# Editing a minibinder against a Paenibacillus Panacea-domain protein

The target was an antitoxin SocA-like Panacea domain-containing protein from Paenibacillus, possibly just one domain of the full protein. The binder was a helical minibinder of 84 residues.

Target: MLIDKSQYSSVPSSIELLFENDKLDIMKILCLIYALSVKRQRYIKASEILFYFALVNYNLIGIFGGNDCITSPNLYFRFQARFKPLLISMEKLGLLELNANVFTKPEDIKFKITIKGRGFFEENKSEFFIELQEKYLETFELVKFTSENSKKLKEGKL

Starting binder: SDKLKKRIERLLQLIDPLIPVLKKRIKEKDKKNEKKFKKQLRILRYLKRILKENKDIDEEEYEIIQVIVGTILADIILEELENQ

A model of the two together, with the target as the first chain:
């Protein structure tokens, strides 16, 4: 039953939602791939998806501006471990199409948004995801996905 | 600040339509998810009250609340997909 002061434990339960955010991360990834696909549908490397997800969602754009403070380096590292399983989950939900074979190296695995994935995002986007999409689009103009920039991000320069 | 005040207003606008969605799902007697929907509804009502009544919400508190609301939103929209 509800408890007086310890009912602020809804806040601790809410804090648990912050750490168990696979569904939010799925929607953030879908938003990203949708944004990357706005001009043309294409297969996108998992490494590119991770790169832009991290730049926007972990506030890492400052690495490339020279006056930066990485605010969530541990969250970035932990997300890398969860990242590919999340993409596979999205593929199983029919939101993404995987392009790989038995000879494909892990870094070369690619995903394309499906018709279902695009429709699902368009039917369910809210102001929250519209704002996130705008942040992704701005980031694509500020930082290009290159081998050099990917290396800088992985090395955690700061 | 004026920016934070506008962001709070937008967050309230995000919360408002979610409340009737959860009420409808609770009425639909989905026994598997009923506890979850009731908890989510309680959380959203609490957050709405805080956002409306607490004039001392700072940026860090706003960001935490925004993530909580975003998490509930994502659960609501993905729940239908996962059950199909």
């Amino acid at each position: 039953m509800l408890i007086d002061k310890s009912q602020y434990s809804s806040v601790p339960s809410s804090i648990e939602l912050l750490f168990e955010n696979d569904k939010l991360d799925i929607m953030k990834i879908l938003c990203l791939i949708y944004a990357l696909s706005v001009k043309r549908q294409r297969y996108i490397k998992a490494s590119e998806i991770l790169f832009y997800f991290a730049l926007v969602n972990y506030n890492l754009i400052g690495i490339f501006g020279g006056n930066d403070c990485i605010t969530s380096p541990n969250l970035y590292f932990r997300f890398q471990a969860r990242f590919k399983p999340l993409l596979i989950s999205m593929e199983k939900l029919g939101l993404l199409e995987l392009n790989a074979n038995v000879f494909t190296k892990p870094e070369d695995i690619k995903f394309k948004i499906t018709i279902k994935g695009r429709g699902f995002f368009e039917e369910n986007k809210s102001e929250f995801f519209i704002e996130l999409q705008e942040k992704y689009l701005e980031t694509f103009e500020l930082v290009k996905f290159t081998s050099e920039n990917s290396k800088k991000l992985k090395e955690g320069k700061l | 600040s004026d920016k934070l005040k506008k962001r709070i207003e937008r967050l309230l606008q995000l919360i408002d339509p979610l409340i009737p969605v959860l009420k409808k799902r609770i009425k639909e007697k989905d026994k598997k998810n009923e506890k979850k929907f009731k908890k989510q509804l309680r959380i959203l009502r609490y957050l709405k009250r805080i956002l409306k009544e607490n004039k001392d919400i700072d940026e860090e508190e706003y960001e935490i609340i925004q993530v909580i609301v975003g998490t509930i939103l994502a659960d609501i929209i993905l729940e239908e997909l996962e059950n199909q």

The site lay mostly on the target's helices and included nonpolar residues such as Met27, Phe120 and Phe128 alongside charged ones such as Lys23 and Glu131. The binder faced it mainly with helix 3.

Nothing was measured in the lab: the structures were computed, and each effect was judged from the predicted interface. Every mutant was made from the running best, initially the starting binder, and compared with it.

## Mutant 1: Arg42 to Lys, Ala74 to Gln

Binder Arg42, in helix 2, had no lasting contact with the target, while Ala74, in helix 3, sat against target Lys23, Leu24 and Met27. The pair was predicted to weaken binding greatly and was dropped. The complex could no longer be modelled with confidence. A longer, polar glutamine may not have fitted the alanine's space, although the two edits were not tested apart.

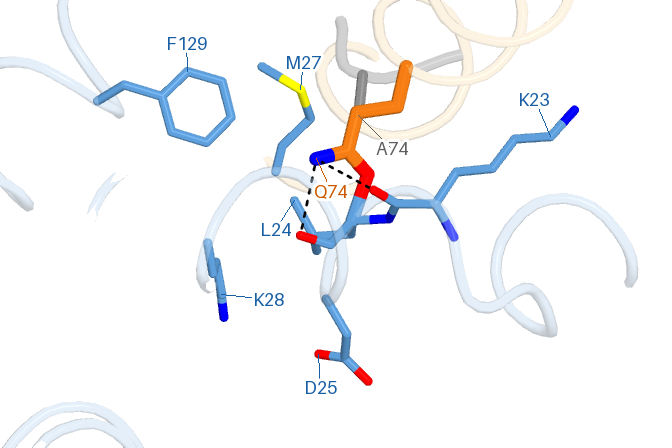
Binder Ala74 to Gln near target Lys23, Leu24 and Met27, with the old side chain gray, the new one orange and target residues blue. Dashes in these pictures mark polar contacts in a single prediction; only those that persist from model to model count as bonds in the text.

## Mutant 2: Leu81 to Trp, Glu82 to Asp

In helix 3, binder Leu81 nestled among target Leu93, Leu95 and Phe120, and Glu82 formed a salt bridge with target Lys23. This mutant was predicted to bind worse and was not kept. Its placement on the target was uncertain. Tryptophan may have crowded the nonpolar patch, or the shorter aspartate may have fallen short of the lysine.

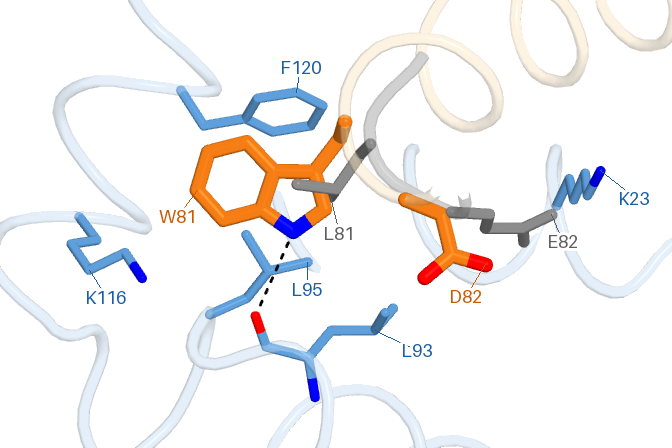
Binder Leu81 to Trp and Glu82 to Asp, with target Lys23, Leu93, Leu95 and Phe120.

## Mutant 3: Arg10 to Gln, Glu79 to Gln

Both binder residues made salt bridges, Arg10 in helix 1 with target Glu131 and Glu79 in helix 3 with target Lys23. Neutralizing them was predicted to be harmless, and the running best stayed. Each glutamine only grazed the former partner. These bridges probably contributed little, as is common where water competes for charged groups.

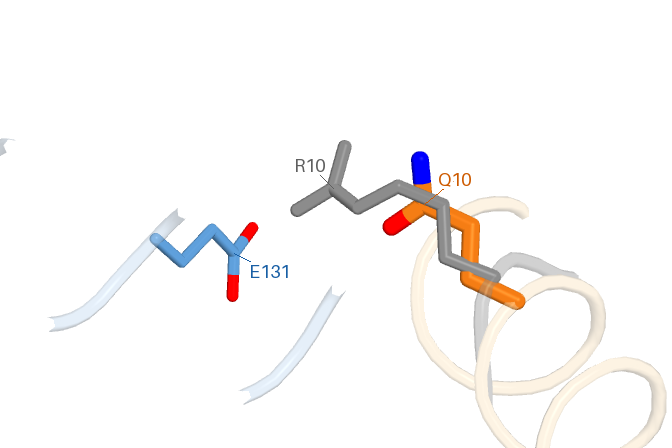
Binder Arg10 to Gln beside target Glu131.

## Mutant 4: Pro17 to Lys, Ile50 to Leu

Neither binder Pro17, in helix 1, nor Ile50, in helix 2, touched the target consistently. Predicted affinity was higher, and this mutant became the running best. The new residues also stayed clear of the target, but the binder shifted and its Thr71 settled against target Asn21. The contacts do not readily explain the gain. Lysine and leucine both favor helices more than the residues they replaced, so either may have helped through the binder's own fold.

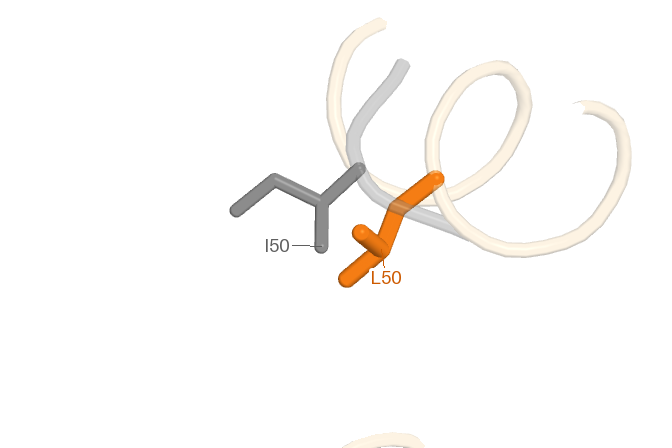
Binder Ile50 to Leu, with no target residue near enough to draw.

## Mutant 5: Gln66 to Asn

Binder Gln66, in helix 3, rested on target Phe128 and hydrogen-bonded to target Glu131. Shortening it left predicted affinity about the same, and the edit was not adopted. Asparagine kept the Phe128 contact without the hydrogen bond, while binder Tyr46 picked up target Val11. That hydrogen bond appeared dispensable.

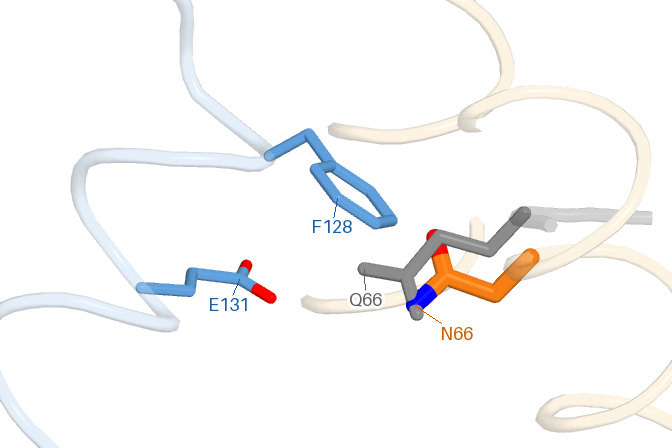
Binder Gln66 to Asn, with target Phe128 and Glu131.

## Mutant 6: Leu81 to Ala

This edit trimmed the binder leucine that lay among target Leu93, Leu95 and Phe120. It was predicted to destabilize the complex, so leucine stayed. Alanine reached only Phe120, losing both target leucines. Taken with mutant 2, this suggested that the patch suits a medium-sized nonpolar side chain, although only the alanine edit was tested alone.

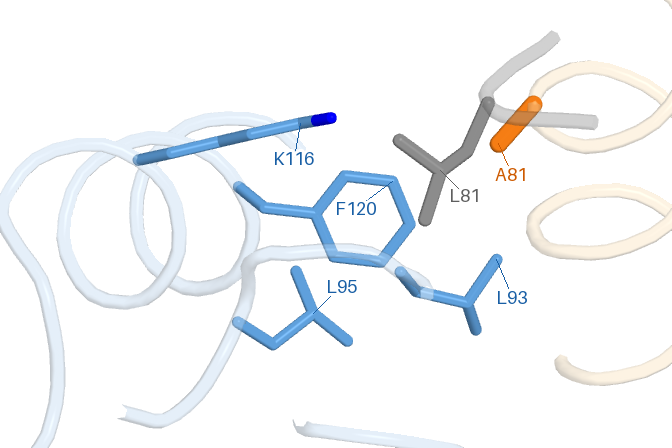
Binder Leu81 to Ala, with target Leu93, Leu95 and Phe120.

## Mutant 7: Gln66 to Phe, Ala74 to Trp

Binder Gln66 contacted target Phe128 and Glu131, and Ala74 lay against target Lys23 and Leu24. With aromatic rings at both positions, the mutant was predicted to bind far worse and was discarded. No reliable arrangement of the two proteins emerged. As in mutant 1, a larger residue at 74 may have held helix 3 off the target, but Phe66 could also have contributed.

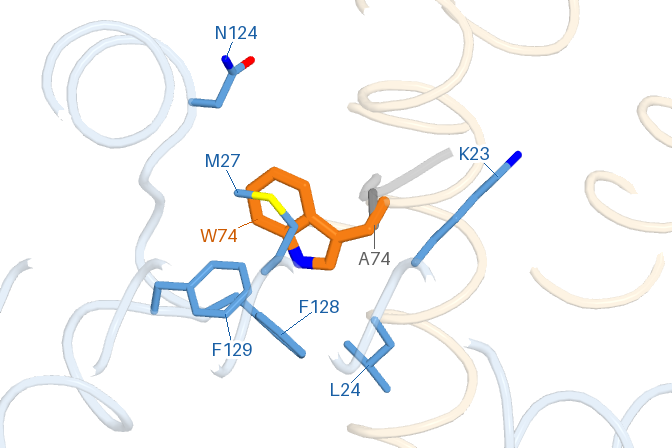
Binder Ala74 to Trp, with target Lys23, Leu24, Met27 and Phe129.

## Mutant 8: Ala74 to Phe, Leu78 to Ile

Binder Ala74 touched target Lys23 and Leu24, while Leu78, one helical turn along, fitted among target Lys23, Ile26, Met27 and Phe120. Predicted affinity was much lower, and neither edit was kept. The binder had no dependable position from which to read contacts. Excess bulk at 74 was again plausible, though isoleucine, which branches closer to the backbone than leucine, may also have fitted poorly.

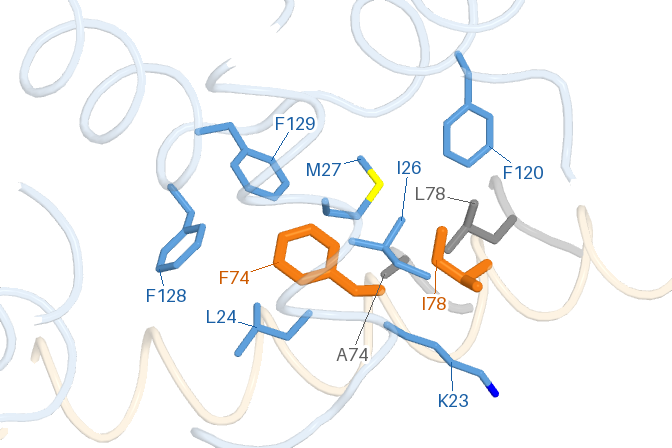
Binder Ala74 to Phe and Leu78 to Ile, with target Lys23, Leu24, Ile26, Met27 and Phe120.

## Mutant 9: Asp75 to Trp, Leu78 to Tyr

Binder Asp75, in helix 3, lay against target Lys23 and formed a salt bridge with it. Leu78 touched the same lysine, along with target Ile26, Met27 and Phe120. These edits were predicted to be very harmful and were set aside. The modelled docking became unreliable. Losing the charge pair, forcing a ring into the leucine's space, or both could have been responsible.

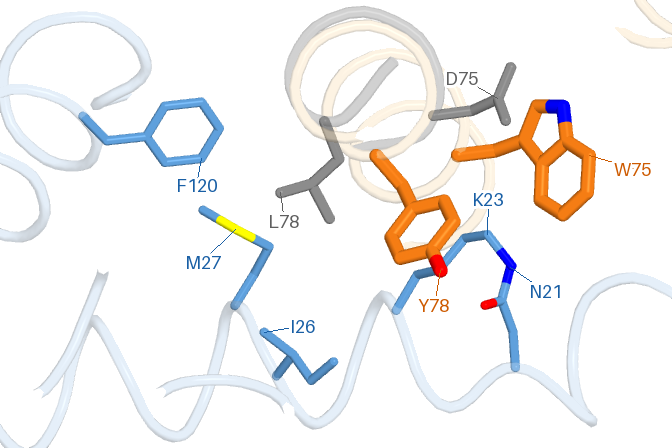
Binder Asp75 to Trp and Leu78 to Tyr, with target Asn21, Lys23, Met27 and Phe120.

## Mutant 10: Leu73 to Val

Binder Leu73, in helix 3, leaned on target Phe129. Valine was predicted to weaken binding, so the running best stood. The new residue still touched Phe129, and a lost partner therefore did not explain the result. Valine's branching next to the backbone may have suited the helix or the packing less well.

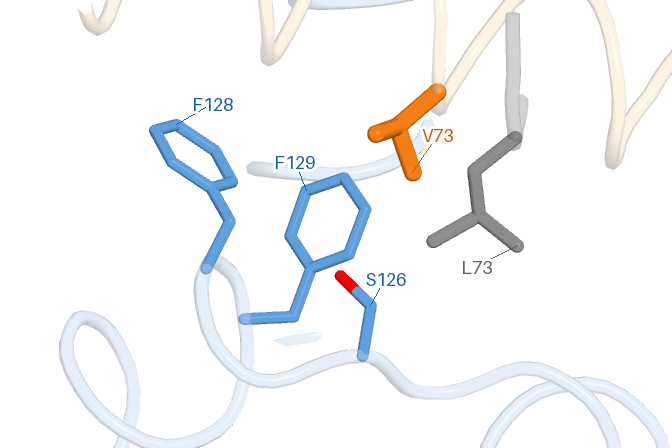
Binder Leu73 to Val, with target Ser126, Phe128 and Phe129.

## Mutant 11: Val67 to Ile

Binder Val67, in helix 3, only brushed target Leu18, Phe19 and Leu24. The edit was predicted to be neutral and was not carried forward. Isoleucine made similarly faint contact, with target Asn21 and Leu24. One extra carbon apparently did not create a close fit.

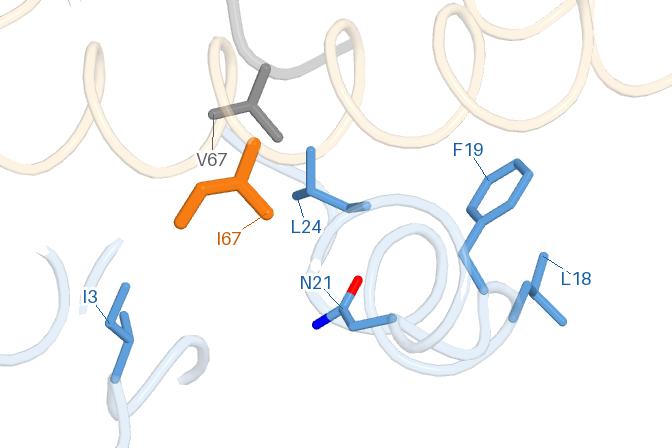
Binder Val67 to Ile, with target Leu18, Phe19, Asn21 and Leu24.

## Mutant 12: Ile68 to Leu, Asp75 to Glu

In helix 3, binder Ile68 contacted target Ile15 and Leu18, and Asp75 was salt-bridged to target Lys23. The mutant was predicted to bind about as well as the running best, which was retained. Leu68 touched target Ile15 and Phe19. Glu75 stayed against Lys23 but traded the bridge for a hydrogen bond to target Asn21, while binder Glu82 paired with the lysine. These exchanges may have roughly cancelled.

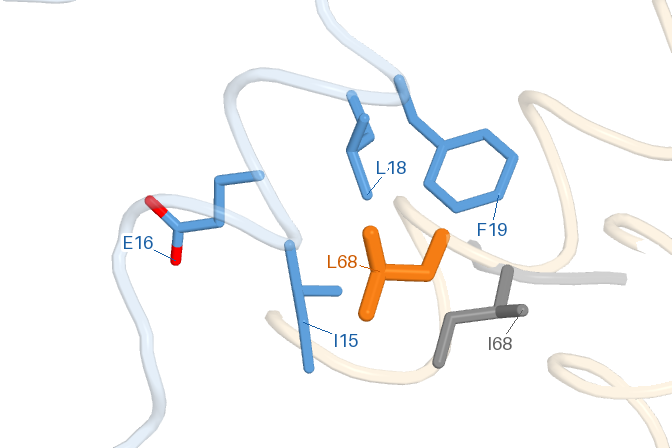
Binder Ile68 to Leu, with target Ile15, Leu18 and Phe19.

## Mutant 13: Gln66 to Lys, Ala74 to Pro

Binder Gln66 lay against target Phe128 and bonded to Glu131, while Ala74 met target Lys23 and Leu24. A large destabilization of the complex was predicted, and the pair was dropped. No trustworthy binding geometry was found. Proline lacks the backbone hydrogen that a helix needs and may have distorted helix 3, though Lys66 was not tested separately. Position 74 seemed to need both compactness and a regular helix.

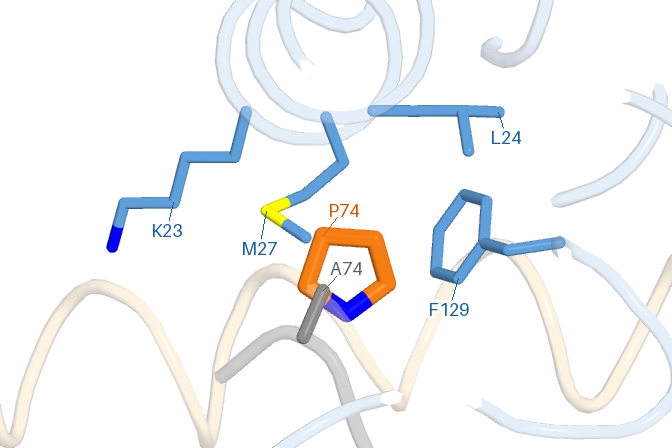
Binder Ala74 to Pro, with target Lys23, Leu24, Met27 and Phe129.

## Mutant 14: Leu73 to Ile

This edit replaced the binder leucine on target Phe129 with its isomer. Predicted affinity was lower, and leucine was kept. Isoleucine only skimmed target Ser126, Phe128 and Phe129, although binder Thr71 gained a hydrogen bond to target Asn21. Isoleucine shares valine's branching but has leucine's size, so shape probably mattered more here than volume.

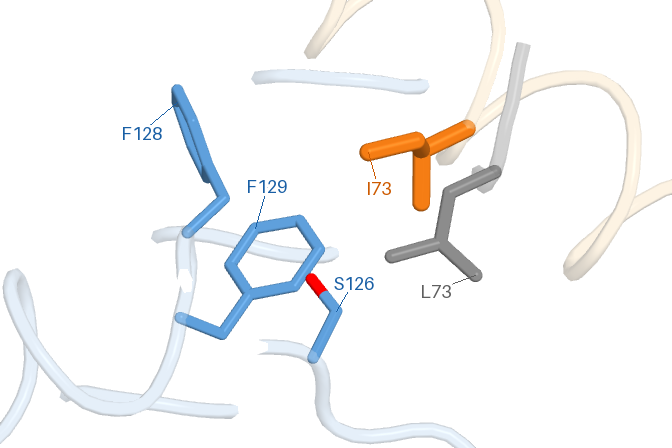
Binder Leu73 to Ile, with target Ser126, Phe128 and Phe129.

## Mutant 15: Leu14 to Ser, Leu78 to Glu

Binder Leu14, in helix 1, lightly touched target Ser126 and Phe128, and Leu78 sat among target Lys23, Ile26, Met27 and Phe120. The mutant was predicted to bind much worse and went no further. Where it would dock was unclear. Burying a charge among mostly nonpolar residues is costly, and position 78 may need leucine's shape as well as its chemistry. Ser14 could also have loosened the binder's fold.

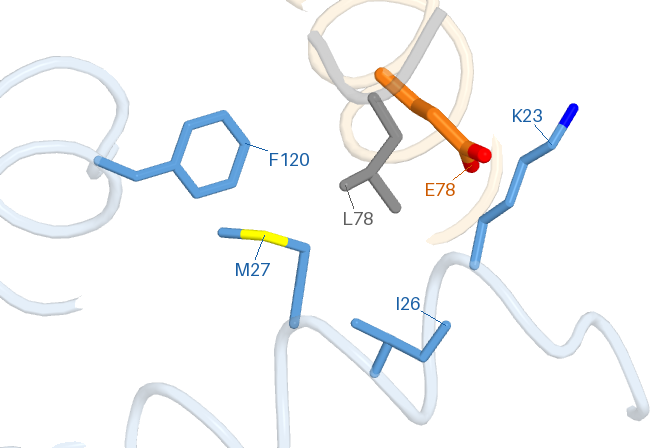
Binder Leu78 to Glu, with target Lys23, Ile26, Met27 and Phe120.

## Mutant 16: Gly70 to His

Binder Gly70, in helix 3, had no side chain and only marginal contact with target Leu24 and Phe128. Histidine was predicted to strengthen binding greatly, giving a new running best. It hydrogen-bonded to target Ser126 and lay against Phe128. As the binder shifted, its Arg10 formed a salt bridge with target Glu127, its Ile72 met target Leu18 and its Glu82 met target Leu93, while its Leu73 left Phe129. The ring probably filled vacant space, offering a flat face to the phenylalanine and a polar nitrogen to the serine.

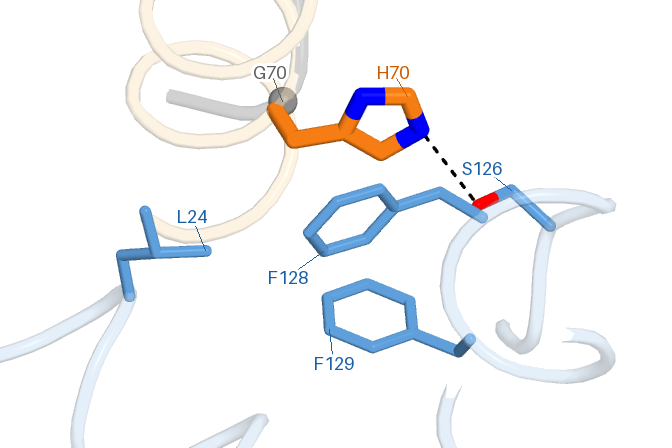
Binder Gly70 to His, with target Leu24, Ser126, Phe128 and Phe129.

## Mutant 17: Ile43 to Val

Binder Ile43, in helix 2, rested against target Ser14. The edit was predicted to be harmless, and the running best was unchanged. Valine made no persistent target contact, and the salt bridge from binder Glu79 to target Lys23 also disappeared. Both interactions seemed minor, which for Glu79 agreed with mutant 3.

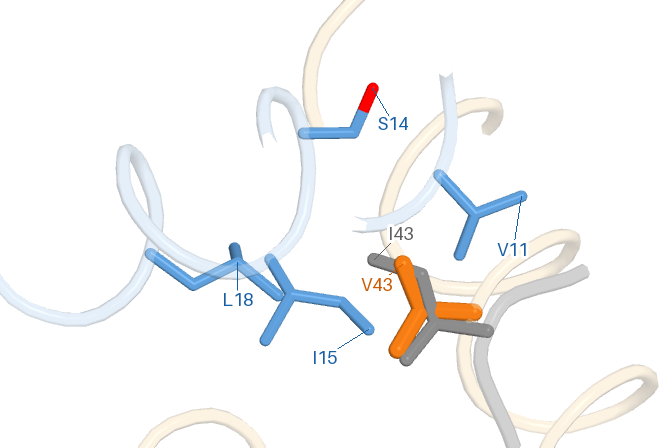
Binder Ile43 to Val, with target Val11, Ser14, Ile15 and Leu18.

## Mutant 18: Ile68 to Lys, Thr71 to Ile

In helix 3, binder Ile68 touched target Ile15, and Thr71 touched target Leu18 and Asn21. Together the edits were predicted to be helpful, and both were kept. The binder shifted again: Lys68 lay against target Phe19, Ile71 contacted target Phe19, Asn21 and Leu24, and binder Ile72 lost target Leu18. Isoleucine's added nonpolar surface and lysine's long carbon chain may have covered Phe19 better, but neither edit can be credited alone.

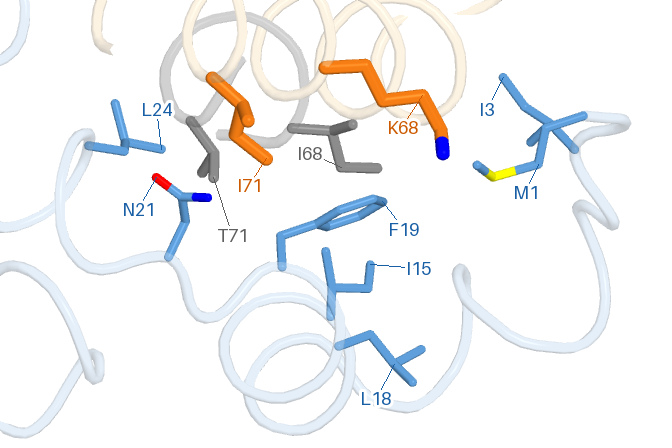
Binder Ile68 to Lys and Thr71 to Ile, with target Ile15, Leu18, Phe19, Asn21 and Leu24.

## The final design

Mutant 18 was the overall best, carrying Pro17 to Lys, Ile50 to Leu, Ile68 to Lys, Gly70 to His and Thr71 to Ile. It was predicted to bind far better than the starting binder, with a confidently modelled interface.

Final binder: SDKLKKRIERLLQLIDKLIPVLKKRIKEKDKKNEKKFKKQLRILRYLKRLLKENKDIDEEEYEIIQVKVHIILADIILEELENQ

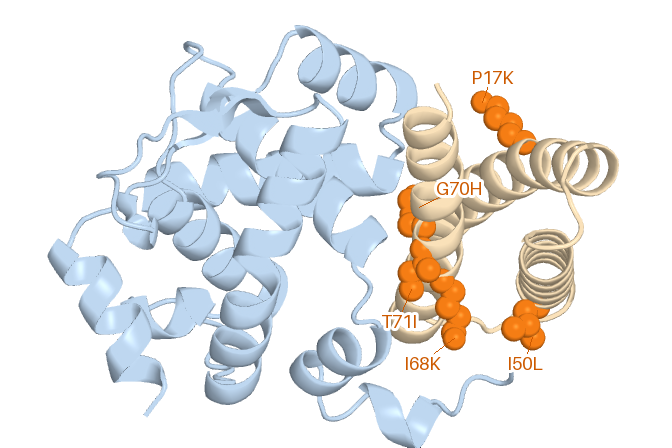
The whole final complex, with the target pale blue, the binder pale orange and side chains that differ from the start as orange spheres.

## What this target wants from a binder

The predictions favored an interface carried by helix 3. Binder Leu78 and Leu81 supplied medium-sized nonpolar side chains to the surface formed by target Ile26, Met27, Leu93, Leu95 and Phe120, with Ile77 alongside. Alanine was favored at binder position 74, against target Lys23. The evidence for 74 and 78 came only from paired edits, but every replacement there accompanied a large predicted loss.

The clearest single gain in predicted binding came from histidine at binder position 70, which finally met target Ser126, Phe128 and Phe129. Binder Lys68 and Ile71 were favored as a pair around target Phe19, and Lys17 and Leu50 as a pair away from the interface. An acidic residue at binder position 75 stayed beside target Lys23, whereas the salt bridges from Arg10 and Glu79 appeared dispensable when tested.

The predictions argued against larger residues or proline at binder position 74, rings, charge or isoleucine at 78, and shrinking 81 or, less certainly, enlarging it. They also disfavored valine and isoleucine at 73, at least before His70 was present.